Designing a minibinder for a DUF7344 domain-containing protein

The starting design is a 74-residue minibinder that lays two helices against a mostly helical surface of a DUF7344 domain-containing protein from Haladaptatus halobius.

Starting binder: QSEEELEEEVRAVIMVYRNAKRLVERERAEGTLSEDEGEFFEYFKEQVKIALRGAYDNISDEELRRQIEEVLAE

Target: MTLCKHTTHDIPVDALMKVLTDPCRRTVLSYLRTKDTDIAILDELAGYVQNNVEAIRSHYQAQIVLVHQHLPALADHRLIEYDTRHQTIRYRESTVGEAFLKVTAQGE

Co-folded model of the target and the binder:
Amino acid sequence: MTLCKHTTHDIPVDALMKVLTDPCRRTVLSYLRTKDTDIAILDELAGYVQNNVEAIRSHYQAQIVLVHQHLPALADHRLIEYDTRHQTIRYRESTVGEAFLKVTAQGE
Amino acid sequence: QSEEELEEEVRAVIMVYRNAKRLVERERAEGTLSEDEGEFFEYFKEQVKIALRGAYDNISDEELRRQIEEVLAE
């Protein structure tokens, strides 16, 4: 196994709170976390967000906010890996992130 | 799920909660806590309490039970 550095590092909880105050970002991570695979393409993620985030009214709007706002924010905090060239998104599992998402998923 | 796995999950949840609470308290004292952040923390706190109540009867470690009780009282 190659060195898997990103699976042994946790996000600071204060950064997690700030990033995940936004419900669209929580919806994105919940989707990625529960997929059978750990990778999604932008088009499928945009469709999910459109169907599950009340403020998002169209597939086009979903793509715009994901590409320009939410995916960069999640990637900056290492909650996902976002390959803008291939338009692919990979979930980054962490102990802190999992604890947070498990708890909040039961309430949403 | 084994009791050891449950205890590890509970410890992680408590750690995340305590750090989130510390952030919110700091931002409130500084005057930088947004209304959205405060509302989200209160929702998060309630979800933590629900999870800990559900786990409590299955935890035998006395120190961990005490920590759960502390969170539930908050």

On the binder's first helix, Val13, Val16, Asn19, Ala20 and Leu23 cover a patch that includes target Val13, Met17, Val96 and Val103. Its second helix contributes Phe40, Phe41, Tyr43, Phe44 and Gln47. Salt bridges join binder Glu9 to target Lys102, binder Arg26 to target Asp14, and binder Glu27 and Glu37 to target Lys18.

All structures and binding effects here are computed, not measured. Each candidate makes substitutions in the binder, starting from the best design so far, and is compared with that design.

1. What happens with leucine in place of Val16 and tyrosine in place of Ala51? Result: Predicted affinity decreases, and the pair is dropped. Val16 rests against target Val13 and Val96, while Ala51 grazes target Gln106. The larger side chains may crowd the interface, but the candidate cannot be placed reliably, and neither substitution can be singled out.

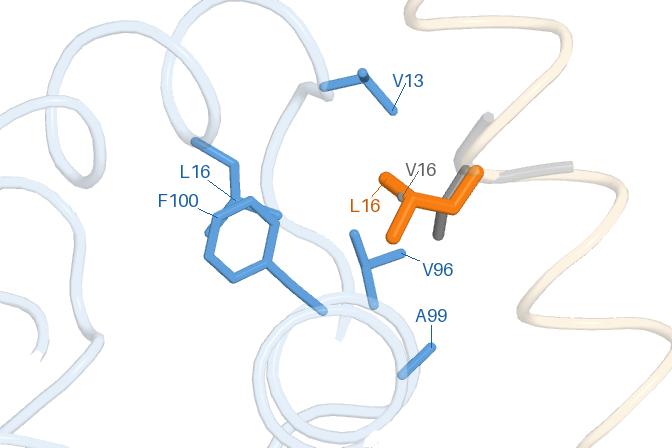
Leucine (orange) in place of Val16 (gray), with target residues including Val13, Val96 and Phe100 in blue. Throughout, dashed lines are the polar contacts of just the one model drawn; the description keeps to bonds found in a majority of the models.

2. What about isoleucine in place of Ala20 and threonine in place of Gln47? Result: The modelled interaction gets much weaker, so neither is kept. Ala20 sits against target Met17, and Gln47 reaches target Val103 and hydrogen-bonds to the backbone of Gly107. No dependable arrangement emerges afterward, so crowding by isoleucine and threonine's shorter reach are only possible causes.

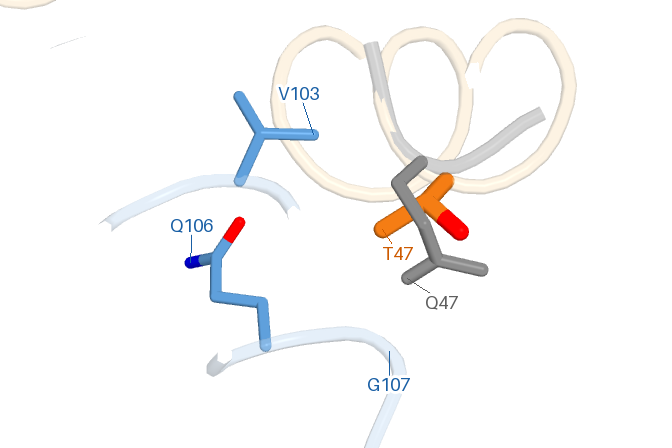
Threonine in place of Gln47, with target Val103, Gln106 and Gly107.

3. How does the binder fare with threonine in place of Val16 and leucine in place of Phe44? Result: It is far less likely to bind, by the model, and both are discarded. The original residues meet nonpolar target surfaces, Val16 at Val13 and Val96, and Phe44 at Phe100 and Val103. Adding a hydroxyl and removing a ring could each spoil that packing, though the new contacts are uncertain.

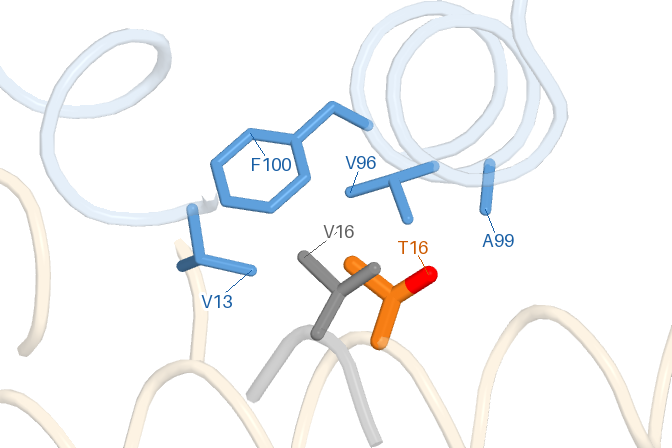
Threonine in place of Val16, with target Val13, Val96, Ala99 and Phe100.

4. What does serine in place of the binder's Val13 do? Result: It is predicted to be deleterious, and valine stays. Valine nestles against target Val103, whereas the small, polar serine only brushes it, suggesting a loss of hydrophobic contact with nothing to compensate.

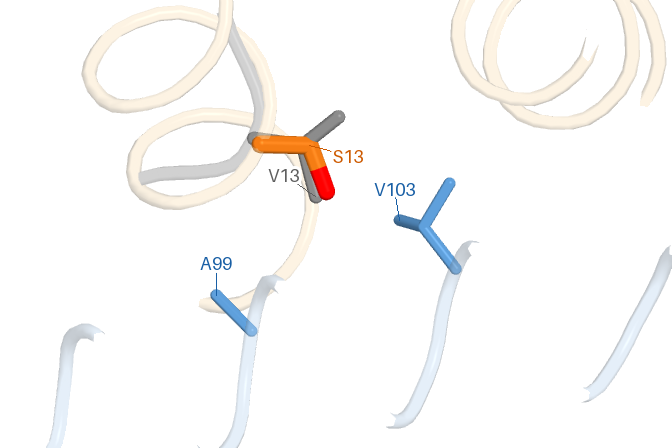
Serine in place of binder Val13, with target Ala99 and Val103.

5. What follows from phenylalanine in place of Asn19? Result: The modelled interaction gets weaker, so asparagine remains. Asn19 lies against target Val13. A hydrophobic ring might seem suited to that neighbour, but the candidate has no trustworthy placement, perhaps because the ring is too bulky.

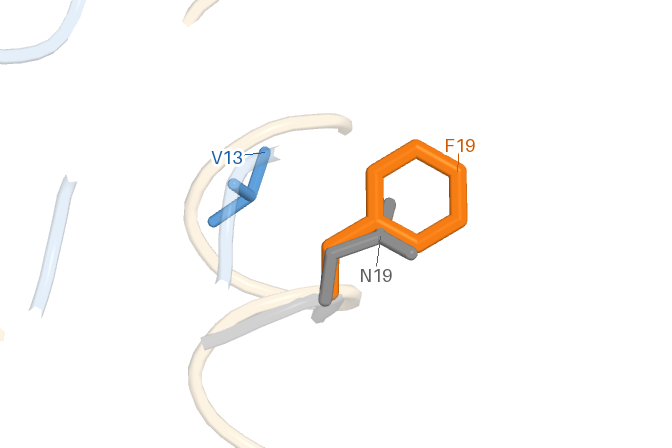
Phenylalanine in place of Asn19, with target Val13.

6. What is the effect of lysine in place of Gln47? Result: Predicted affinity increases, making this the best design so far. Lysine keeps the contact with target Val103, while the hydrogen bond to the target backbone moves from Gly107 to Gln106. Binder Val13 also gains contact with target Ala99. A long carbon chain ending in a hydrogen-bond donor appears to suit this spot.

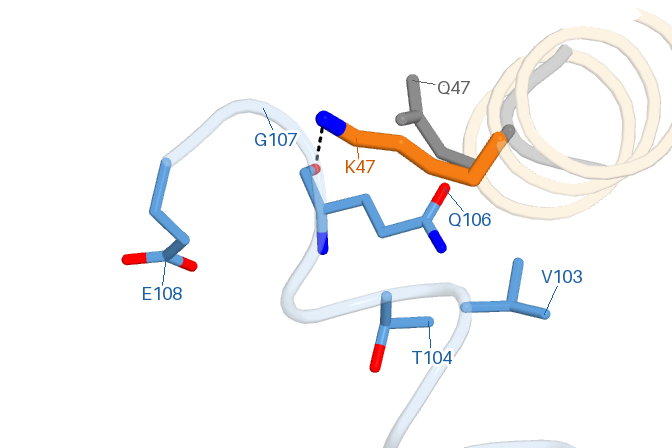
Lysine in place of Gln47, with target residues including Val103, Gln106 and Gly107.

7. What comes of histidine in place of Tyr43? Result: The substitution is predicted to be roughly neutral and is not adopted. Tyrosine's contact with target Thr104 disappears, but binder Phe44 now reaches that residue, which may offset the loss.

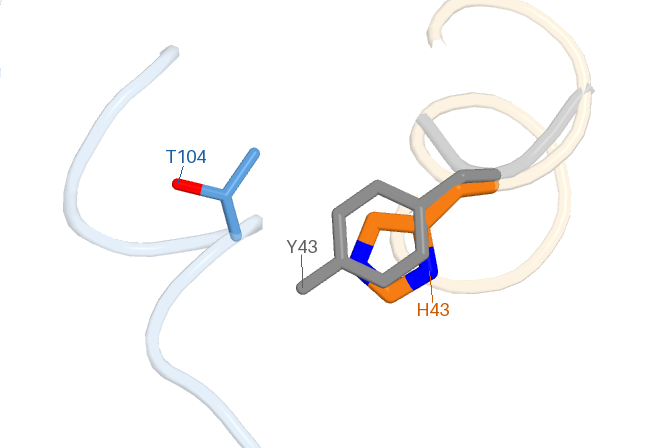
Histidine in place of Tyr43, with target Thr104.

8. How do glutamine in place of Glu37 and tryptophan in place of Phe40 perform? Result: Predicted affinity decreases sharply, and both are set aside. Glu37 forms a salt bridge with target Lys18, and Phe40 fits among target Met17, Leu20, Thr21, Arg26 and Phe100. The candidate settles into no reliable position. The lost charge, the larger ring or both could be responsible.

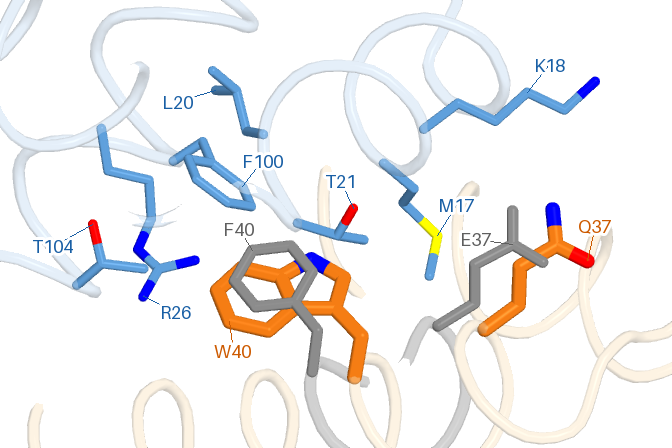
Tryptophan in place of Phe40 and glutamine in place of Glu37, with target residues including Met17, Lys18, Thr21 and Phe100.

9. What happens with arginine in place of Glu9 and histidine in place of the binder's Arg26? Result: The pair is predicted to be deleterious and goes no further. Position 9 trades its salt bridge with target Lys102 for two positive charges close together, and histidine fails to maintain the link to target Asp14. Poorer charge matching is the likely cause, though each site's share is unknown.

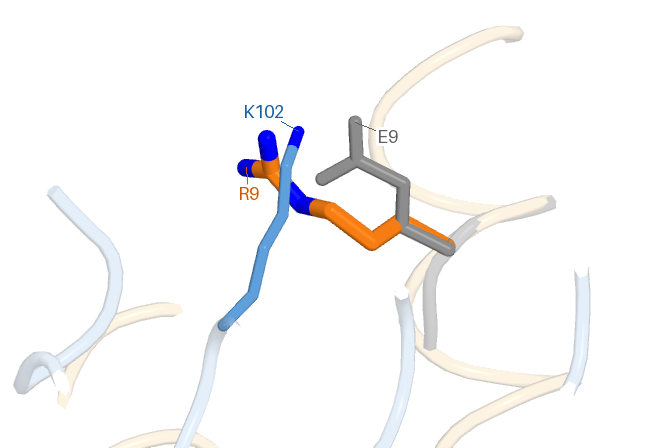
Arginine in place of Glu9, with target Lys102.

10. What about serine in place of Tyr43 and valine in place of Ala51? Result: The modelled interaction gets much stronger, and both are carried forward. Valine presses against target Gln106, which alanine only skims. Serine gives up target Thr104, but binder Phe40 and Phe44 now touch it and Lys47 hydrogen-bonds to its backbone. Binder Val13 loses target Ala99. The second helix may seat better, though neither substitution alone can take the credit.

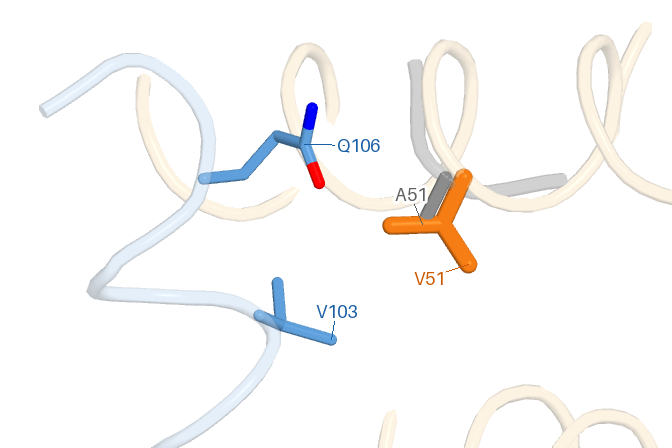
Valine in place of Ala51, with target Val103 and Gln106.

11. What does methionine in place of Leu23 do? Result: The candidate is more likely to bind, by the model, and becomes the best design so far. Both side chains contact target Asp14 and Met17, while binder Glu37 newly meets target Thr21. Flexible methionine may allow a closer fit, but the contacts explain little of the gain.

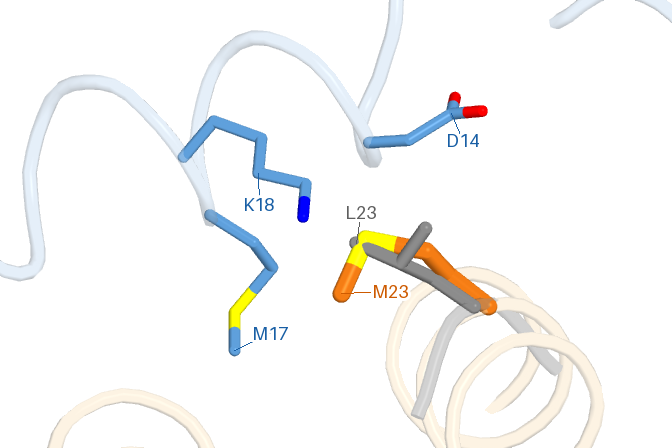
Methionine in place of Leu23, with target Asp14, Met17 and Lys18.

12. What is the effect of arginine in place of Glu46? Result: Predicted affinity is essentially unchanged, so glutamate stays. Neither side chain makes lasting contact with the target, which probably explains why reversing the charge matters so little.

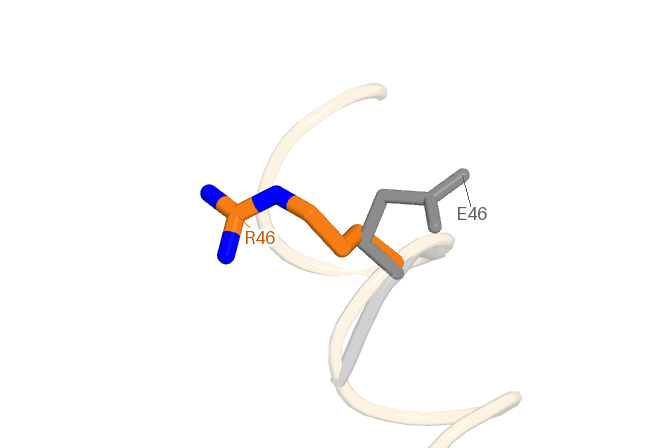
Arginine in place of Glu46, with no target residue near enough to be drawn.

13. How does the binder fare with arginine in place of Ala12 and alanine in place of Val13? Result: The pair is predicted to be beneficial, and both are kept. Ala12 scarcely reaches target Ala99, whereas arginine lies along both Thr95 and Ala99. Alanine at position 13 loosens the contact with target Val103, as serine does. Arginine's added packing may outweigh that loss, but neither substitution is tested alone.

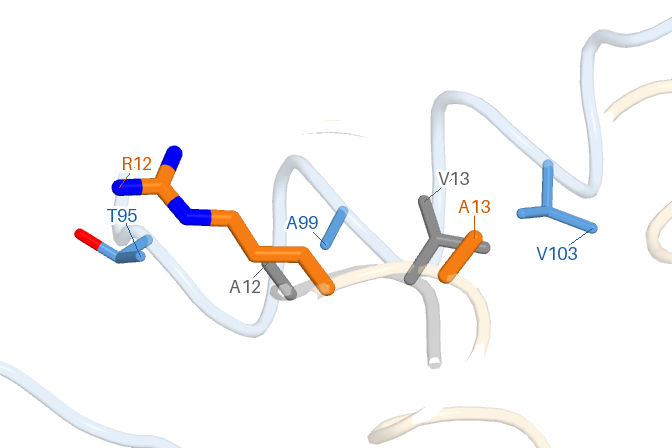
Arginine in place of Ala12 and alanine in place of binder Val13, with target Thr95, Ala99 and Val103.

14. What follows from valine in place of Met23 and threonine in place of Ile50? Result: The modelled interaction gets far weaker, and neither is retained. Valine keeps target Asp14 but loses Met17, and threonine loses isoleucine's hold on target Gln106. Binder Arg12, Val16 and Glu37 also part from target Ala99, Val13 and Thr21, respectively. Together, the shorter side chains seem to loosen both helices.

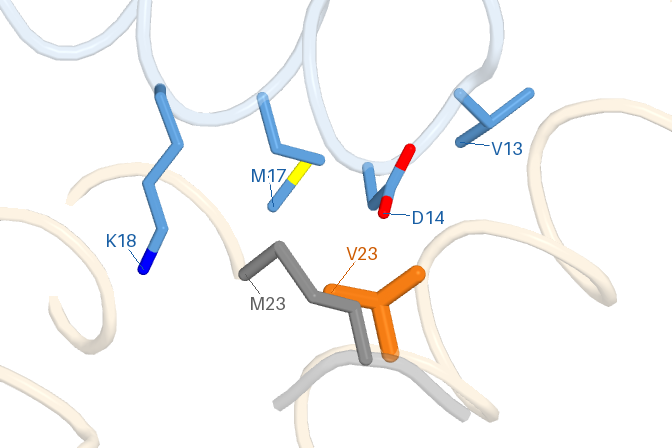
Valine in place of Met23, with target Val13, Asp14, Met17 and Lys18.

15. What comes of tyrosine in place of both Glu9 and Phe44? Result: Predicted affinity decreases, so the pair is dropped. Glu9 by now only grazes target Lys102, while tyrosine covers Lys102 and Val103. Binder Val51 also gains target Val103. However, binder positions 40 and 44 lose target Thr104, Lys47 loses Val103, and Arg12 loses Ala99. A hydroxyl at position 44 may disturb the nonpolar packing, though its effect is not isolated.

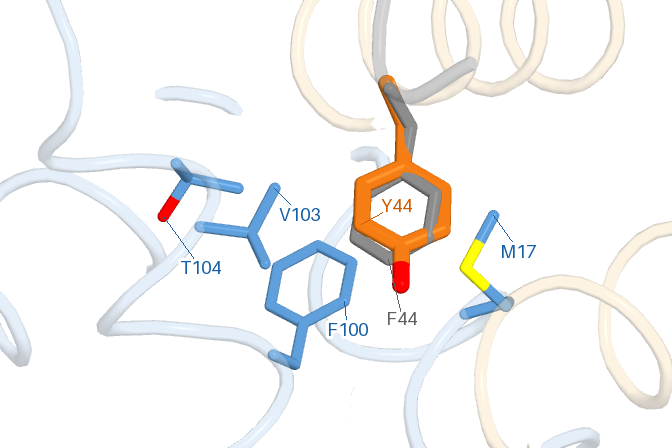
Tyrosine in place of Phe44, with target Met17, Phe100, Val103 and Thr104.

16. What happens with lysine in place of Val16? Result: It is predicted to be strongly deleterious, and valine stays. Valine is tucked against target Val13 and Phe100, while the lysine candidate yields no credible arrangement. A long, charged side chain probably fits poorly in this hydrophobic space.

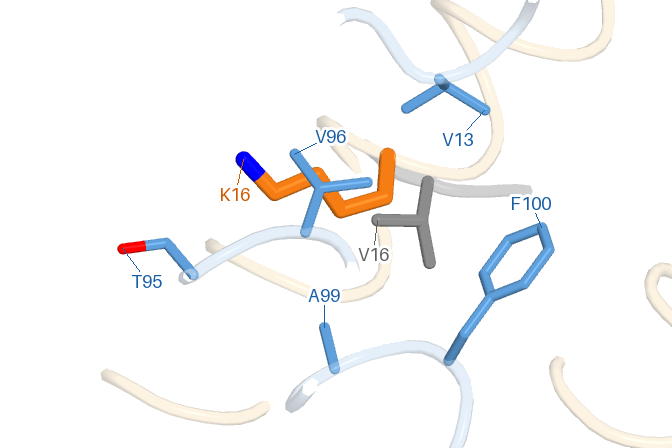
Lysine in place of Val16, with target residues including Val13, Val96 and Phe100.

The best design overall is candidate 13, which differs from the start by Arg12, Ala13, Met23, Ser43, Lys47 and Val51. Its interface is modelled with confidence, and its predicted affinity is far higher than the starting design's.

Final binder: QSEEELEEEVRRAIMVYRNAKRMVERERAEGTLSEDEGEFFESFKEKVKIVLRGAYDNISDEELRRQIEEVLAE

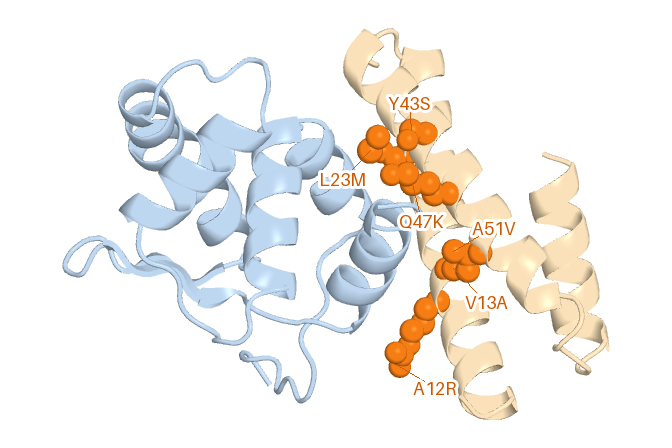
The final complex, with the target pale blue, the binder pale orange and the side chains that differ from the start as orange spheres.

What does this target want from a binder? The predictions favor a hydrophobic core over target Val13, Met17, Phe100 and Val103, built from compact binder residues at 16 and 20, methionine at 23, and phenylalanines at 40, 41 and 44. Beside it, they favor complementary charges, with binder Arg26 facing target Asp14 and binder Glu27 and Glu37 facing target Lys18. Near target Thr104 and Gln106, the preferred binder has lysine at 47 for a backbone hydrogen bond and aliphatic residues at 50 and 51. Binder Ser43 with Val51, and Arg12 with Ala13, are supported only as pairs.

The predictions argue against lysine at binder position 16, phenylalanine at 19 and serine at 13. With less certainty, since these substitutions come in pairs, they also discourage added bulk at 16, 20 or 40, replacing Phe44, shortening 23, 47 or 50, and breaking the salt bridges.